Reshaping a nanobody against DsrE

The target is the bacterial sulfur reduction protein DsrE, or possibly one domain of it. Its binding site is a mostly helical surface, bordered by loops, that mixes nonpolar, polar and charged side chains.

Target sequence: MTDNVVIVLSCGTDNPNRSTRALFLAMAAHKEGKNVTVFLLDDGVNIAIQGITENIRAATGDSADDHLSYLQANNVPILVCTPCAKYRRMTEENMIEGARLATGAELIGLSCNGTVISL

Starting nanobody: EVQLVESGGGLVQPGGSLRLSCAASRFPISRDFMYWVRQAPGKGLEWVSEIIGIRDRTKYPDSVKGRFTISRDNAKNTLYLQMNSLRPEDTAVYYCAAGGYPGPYSRYGYYDYRGQGTLVTVSS

Predicted complex (target, then binder):
Amino acid sequence: MTDNVVIVLSCGTDNPNRSTRALFLAMAAHKEGKNVTVFLLDDGVNIAIQGITENIRAATGDSADDHLSYLQANNVPILVCTPCAKYRRMTEENMIEGARLATGAELIGLSCNGTVISL
Amino acid sequence: EVQLVESGGGLVQPGGSLRLSCAASRFPISRDFMYWVRQAPGKGLEWVSEIIGIRDRTKYPDSVKGRFTISRDNAKNTLYLQMNSLRPEDTAVYYCAAGGYPGPYSRYGYYDYRGQGTLVTVSS
Repeated sequence: MTDNVVIVLSCGTDNPNRSTRALFLAMAAHKEGKNVTVFLLDDGVNIAIQGITENIRAATGDSADDHLSYLQANNVPILVCTPCAKYRRMTEENMIEGARLATGAELIGLSCNGTVISL
Repeated sequence: EVQLVESGGGLVQPGGSLRLSCAASRFPISRDFMYWVRQAPGKGLEWVSEIIGIRDRTKYPDSVKGRFTISRDNAKNTLYLQMNSLRPEDTAVYYCAAGGYPGPYSRYGYYDYRGQGTLVTVSS
């Protein structure tokens, strides 16, 4: 049994409902006292671009930007798949605070030591 | 134990201003959602404002937008509500609230903590 939760998100602006829900679940898990990490893959890396969550509108009326603001305020790690980010020409200079580049090996290590919720 | 203690309420004339304060104990106001909510006589709770995040993102319903400003002093662990251009319909007990979830959830009263309230009366 572990208190580690990894939220893996592969959608960004292309799926505003899933991206909003993933960030909500990361926040909810943190509020439940879990050790939370968010891992962004593929189009999900767009979440880590400064300003992008301000443009995400979910059908449920909640705000991805609010959820992200909570995660940043609580220093929840936001890991960004390196090849996914490089393909999209992202740099650490244009990424949000609290985000860093990370590897598939890091994701596998996290998944072996925690519960994974993939959206 | 978390405590939220509101102050600054009172009697004010229409068009006047008041500043409410909420001193928080054992709850770091910089790390979660903070809100002001109010309850007019005989009415339910009405969400009035919300603040979150490193950049102090704020939101207001149309009924108070442009007149009320939420802010906080993280060093003093204190939340504020500056109320300008007050109207008789702003008469209510004002509560500081914390935690829970923002947006639609805050309208349904899902707060982890709420203070005792401070009465604001707007009357001639």

All structures and binding changes described here are computed predictions, unconfirmed by measurement. Residues are numbered sequentially along each chain, without an antibody numbering scheme. Each candidate is made from, and compared with, the best design so far, called the working design.

The first candidate carries R57H in CDR2, where binder Arg57 forms salt bridges with target Glu54 and Asp65 and a hydrogen bond to Ser69. The prediction marks R57H as probably neutral, and it is not kept. His57 hydrogen bonds to target Asp65, suggesting that a polar contact can stand in for the charge pairs.

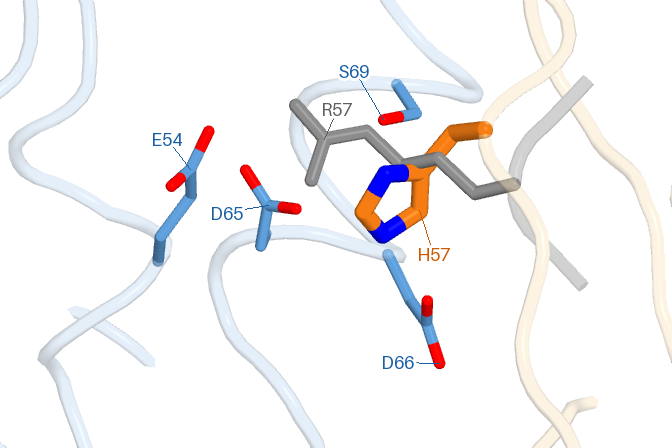
R57H beside target Glu54, Asp65, Asp66 and Ser69, with the old side chain gray, the new one orange and target residues blue. Only one of the repeated predictions is pictured each time, with dashes for its possible hydrogen bonds; only those that persist from model to model count as bonds in the text.

Next come G53H and R55N. Binder Gly53 grazes target Ser69 and Ala73, while Arg55 has no settled partner. After these substitutions, the binder is predicted to hold more loosely than the working design. His53 rests against target Ala73 and Asn55 remains unengaged, so the contacts do not explain the decline.

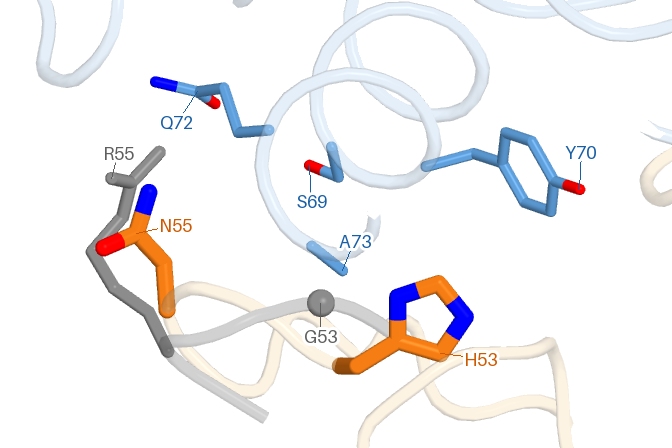
G53H and R55N with target Ser69, Tyr70, Gln72 and Ala73.

In CDR3, Y101Q replaces a ring that lies against target Phe24, Met27, Ala28 and Lys31. In a word, the predicted result is worse. Gln101 only brushes Phe24, and binder Pro104 loses contact with target Asp62. A polar amide is probably a poor cover for this largely nonpolar patch.

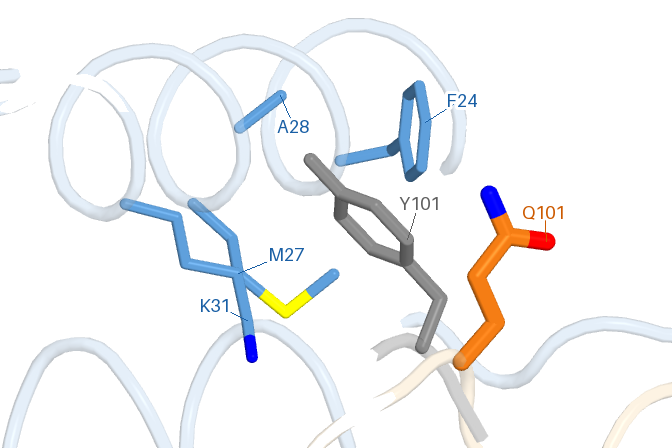
Y101Q with target Phe24, Met27, Ala28 and Lys31.

Another candidate combines R31K and E50R. Binder Arg31 hydrogen bonds through its backbone to target Asn74, and binder Glu50 sits near the similarly charged target Asp66. Introducing the pair brings a predicted improvement in binding, and this becomes the working design. Binder Lys31 keeps the backbone bond, leans on Asn74 and adds a hydrogen bond to the backbone of target Ala73. Arg50 forms a salt bridge with Asp66. Turning repulsion into attraction plausibly helps, although neither substitution can be credited alone.

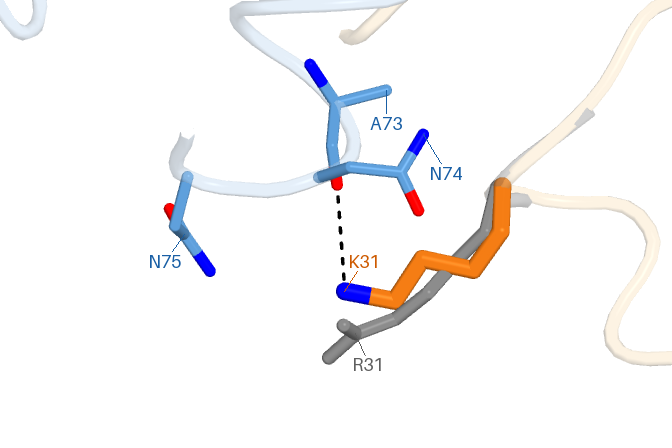
R31K with target Ala73, Asn74 and Asn75.

Now consider I54K with P104S. Binder Ile54 contacts target Ala73 and Glu97, while Pro104 skims target Thr60 and Asp62. So edited, the nanobody is expected to bind about as strongly, and the working design stands. Lys54 keeps the Ala73 contact, pairs with Glu97 and hydrogen bonds to target Asn75 and the Gln72 backbone; Ser104 stays peripheral. The new polar bonds may only repay the cost of displacing water.

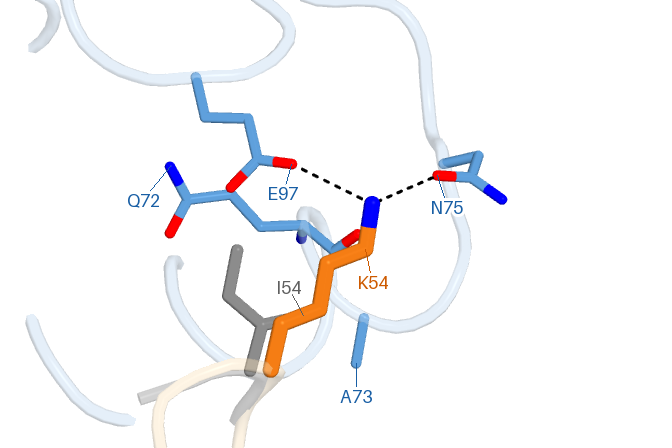
I54K with target Gln72, Ala73, Asn75 and Glu97.

R50N and I52W replace the arginine paired with target Asp66 and an isoleucine seated against target Ser69 and Tyr70. The computed verdict is probably a much worse binder. Asn50 has no stable contact, Trp52 lies against Asp66, and binder Arg57 loses target Glu54. Lost charge pairing, the bulky indole, or both could be responsible.

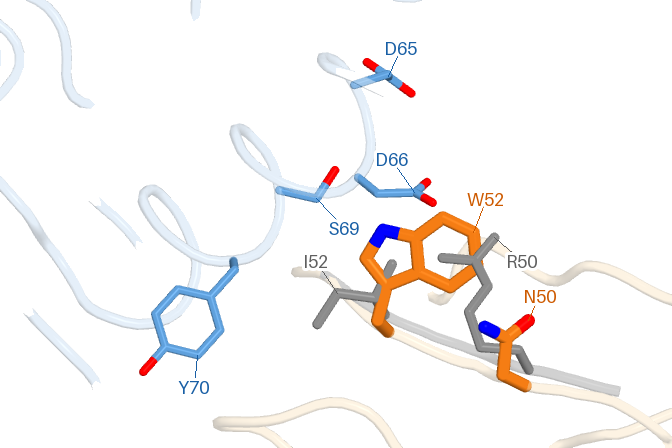
R50N and I52W with target Asp65, Asp66, Ser69 and Tyr70.

R50Y alone exchanges that same salt-bridging partner of target Asp66 for tyrosine. After R50Y, the modelled binder holds on more tightly, and the substitution is carried forward. Tyr50 both hydrogen bonds to Asp66 and packs against it. Binder Arg57 trades target Glu54 for a salt bridge with Asp66, while binder Lys59 loses its own bridge to that aspartate. Position 50 apparently needs no positive charge when a ring and hydroxyl supply shape and polarity together.

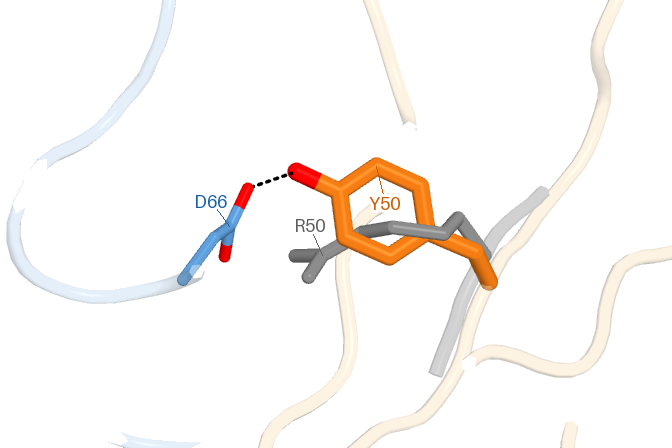
R50Y with target Asp66.

D32Y and G100W alter two partners of target Lys31. Binder Asp32 forms a salt bridge with it and also touches target Tyr70, while Gly100 offers it a backbone hydrogen bond. In short, the prediction is far worse. No reliable bound arrangement emerges, so new contacts cannot be read. Removing the charge or crowding the glycine's position might each disrupt docking.

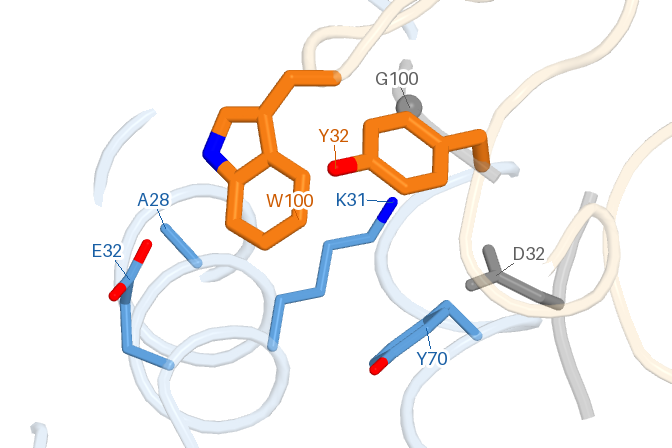
D32Y and G100W with target Ala28, Lys31, Glu32 and Tyr70.

The next pair is I52F and I54K. Binder Ile52 meets target Ser69 and Tyr70, and Ile54 meets target Ala73 and Glu97. Introducing both gives a steep decline in predicted binding. Phe52 lies against target Asp66 and Ser69, Lys54 again pairs with Glu97, and binder Lys59 replaces Arg57 in bridging to Asp66. Since I54K appeared earlier in a neutral pair, suspicion falls on the ring at 52, though it is not tested alone.

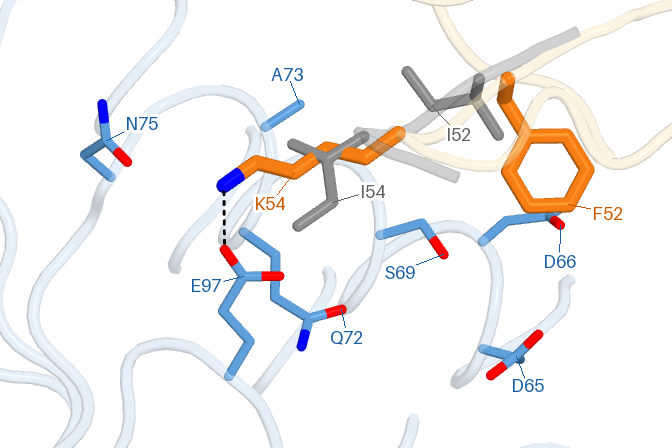
I52F and I54K with target Asp65, Asp66, Ser69, Gln72, Ala73, Asn75 and Glu97.

Y101V shrinks the binder side chain covering target Phe24, Met27 and Lys31. With this substitution, the nanobody is expected to bind about as strongly, and Tyr101 stays. Val101 contacts only Met27. Set beside the glutamine result, this suggests that nonpolar character matters more here than size.

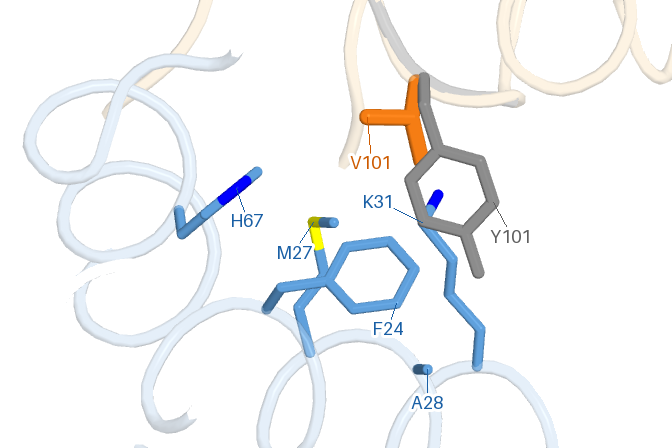
Y101V with target Phe24, Met27, Ala28, Lys31 and His67.

G53D and R57E replace the glycine lightly touching target Ser69 and Ala73 and the arginine now bridging target Asp65 and Asp66. The prediction labels this probably a far weaker binder. Asp53 finds no lasting partner, and Glu57 hydrogen bonds to Ser69 but sits close to both target aspartates. Charge repulsion is a likely contributor.

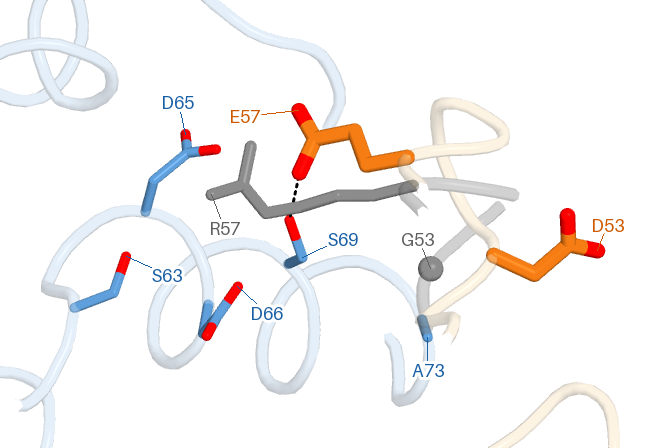
G53D and R57E with target Ser63, Asp65, Asp66, Ser69 and Ala73.

I52Y comes with G99E. Binder Ile52 rests on target Ser69 and Tyr70, and Gly99 just reaches target Lys31. After both changes, the predicted hold is much looser than the working design's. The binder cannot be placed with confidence, leaving the cause open, although an aromatic residue at 52 again accompanies a large loss.

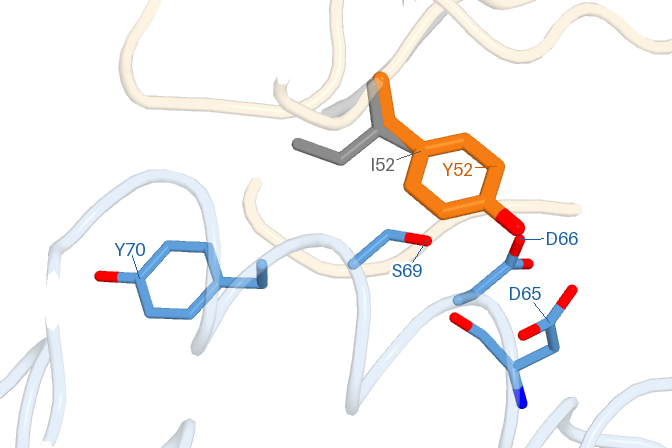
I52Y, overlaid on the earlier design's pose, with target Asp65, Asp66, Ser69 and Tyr70.

K31Y and P102R change the binder lysine bonded to target Ala73 and Asn74 and a proline that grazes target Asp66. Summed up briefly, the computed outcome is much worse. The docking is too uncertain for contacts to explain it. Losing the lysine's hydrogen bond or the proline's restraint on CDR3 could matter.

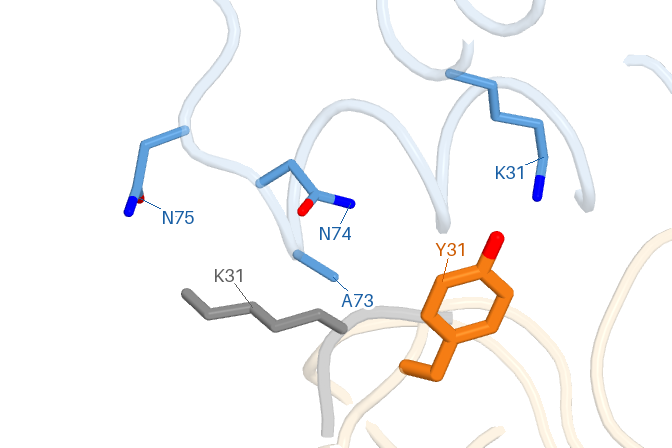
K31Y, overlaid on the earlier design's pose, with target Lys31, Ala73, Asn74 and Asn75.

F33K is paired with P104L. Binder Phe33 nestles against target Met27, Asp66 and Tyr70, while Pro104 touches target Gly61. Making these substitutions lowers predicted binding. Lys33 forms a salt bridge with Asp66 and Leu104 reaches target Phe24, but binder Tyr101 loses Phe24, Ile52 loses Tyr70, and Gly100 loses its bond to target Lys31. The gains, including a bridge from binder Asp112 to that lysine, seem not to offset the disturbed packing.

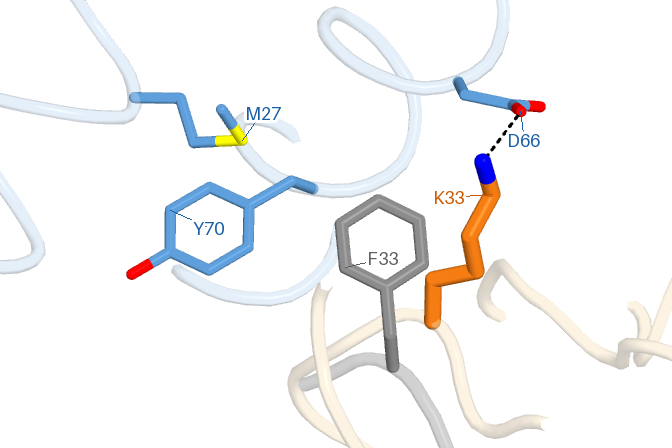
F33K with target Met27, Asp66 and Tyr70.

P104A changes only the proline resting on target Gly61. Edited this way, the binder is expected to bind about equally well, and the proline stays. Ala104 makes no persistent contact, suggesting that this position contributes little.

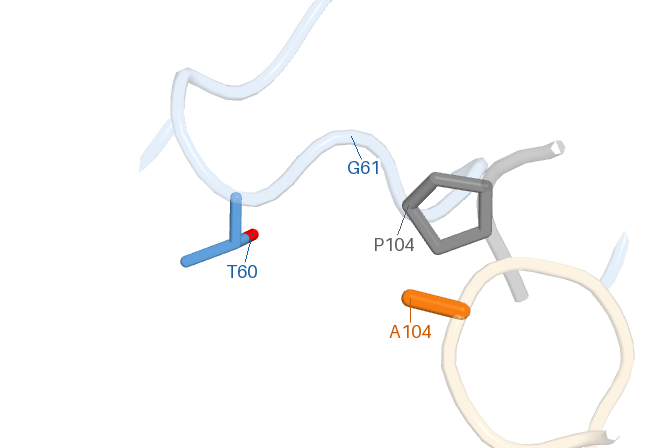
P104A with target Thr60 and Gly61.

R57N and Y105K replace the arginine paired with target Asp65 and Asp66 and a tyrosine that now lacks a regular partner. The prediction reads as probably a better binder, and both are adopted. Asn57 hydrogen bonds to both aspartates and the Asp65 backbone, while Lys105 remains unengaged. The backbone of binder Ile54 gains hydrogen bonds to target Ser69, though binder Phe33 loses Asp66 and Tyr70. The shorter side chain at 57 may let CDR2 settle differently, but the two substitutions are not tested separately.

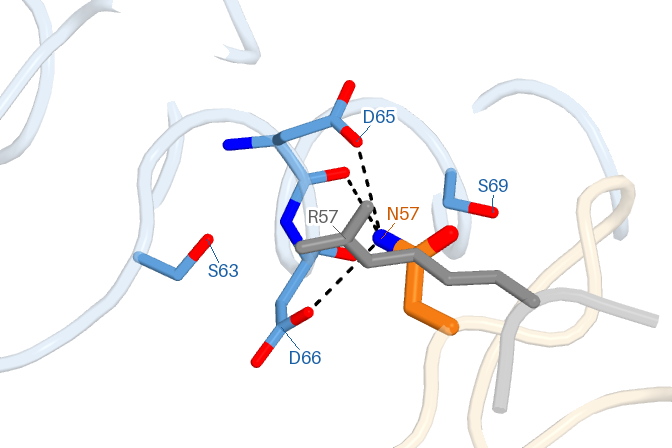
R57N with target Ser63, Asp65, Asp66 and Ser69.

This candidate is the best overall. It differs from the start by R31K, E50Y, R57N and Y105K, has a confidently modelled interface, and is predicted to bind far better.

Final nanobody: EVQLVESGGGLVQPGGSLRLSCAASRFPISKDFMYWVRQAPGKGLEWVSYIIGIRDNTKYPDSVKGRFTISRDNAKNTLYLQMNSLRPEDTAVYYCAAGGYPGPKSRYGYYDYRGQGTLVTVSS

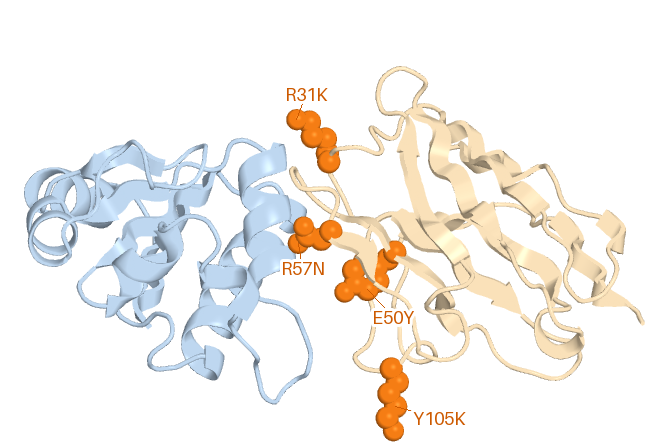
The final complex, with the target pale blue, the binder pale orange and side chains that differ from the start as orange spheres.

Against target Asp65 and Asp66, the predictions favor hydrogen-bonding partners, with tyrosine at binder position 50 and asparagine at 57. In the final model, binder Arg55 adds a salt bridge to Asp65, Ile52 supplies compact nonpolar packing, and the Ile54 backbone bonds to target Ser69. Over target Phe24 and Met27, they favor nonpolar surface, supplied by binder Phe33 and by tyrosine or valine at 101. Binder Asp32 and Gly100 engage target Lys31, the binder's own Lys31 holds target Ala73 and Asn74, and position 104 tolerates small replacements.

The predictions disfavor glutamine at binder position 101. On the less certain evidence of paired substitutions, they also argue against acidic residues at 50 or 57, aromatic rings at 52, lysine at 33, and larger side chains in place of binder Gly53, Gly99, Gly100 or Pro102.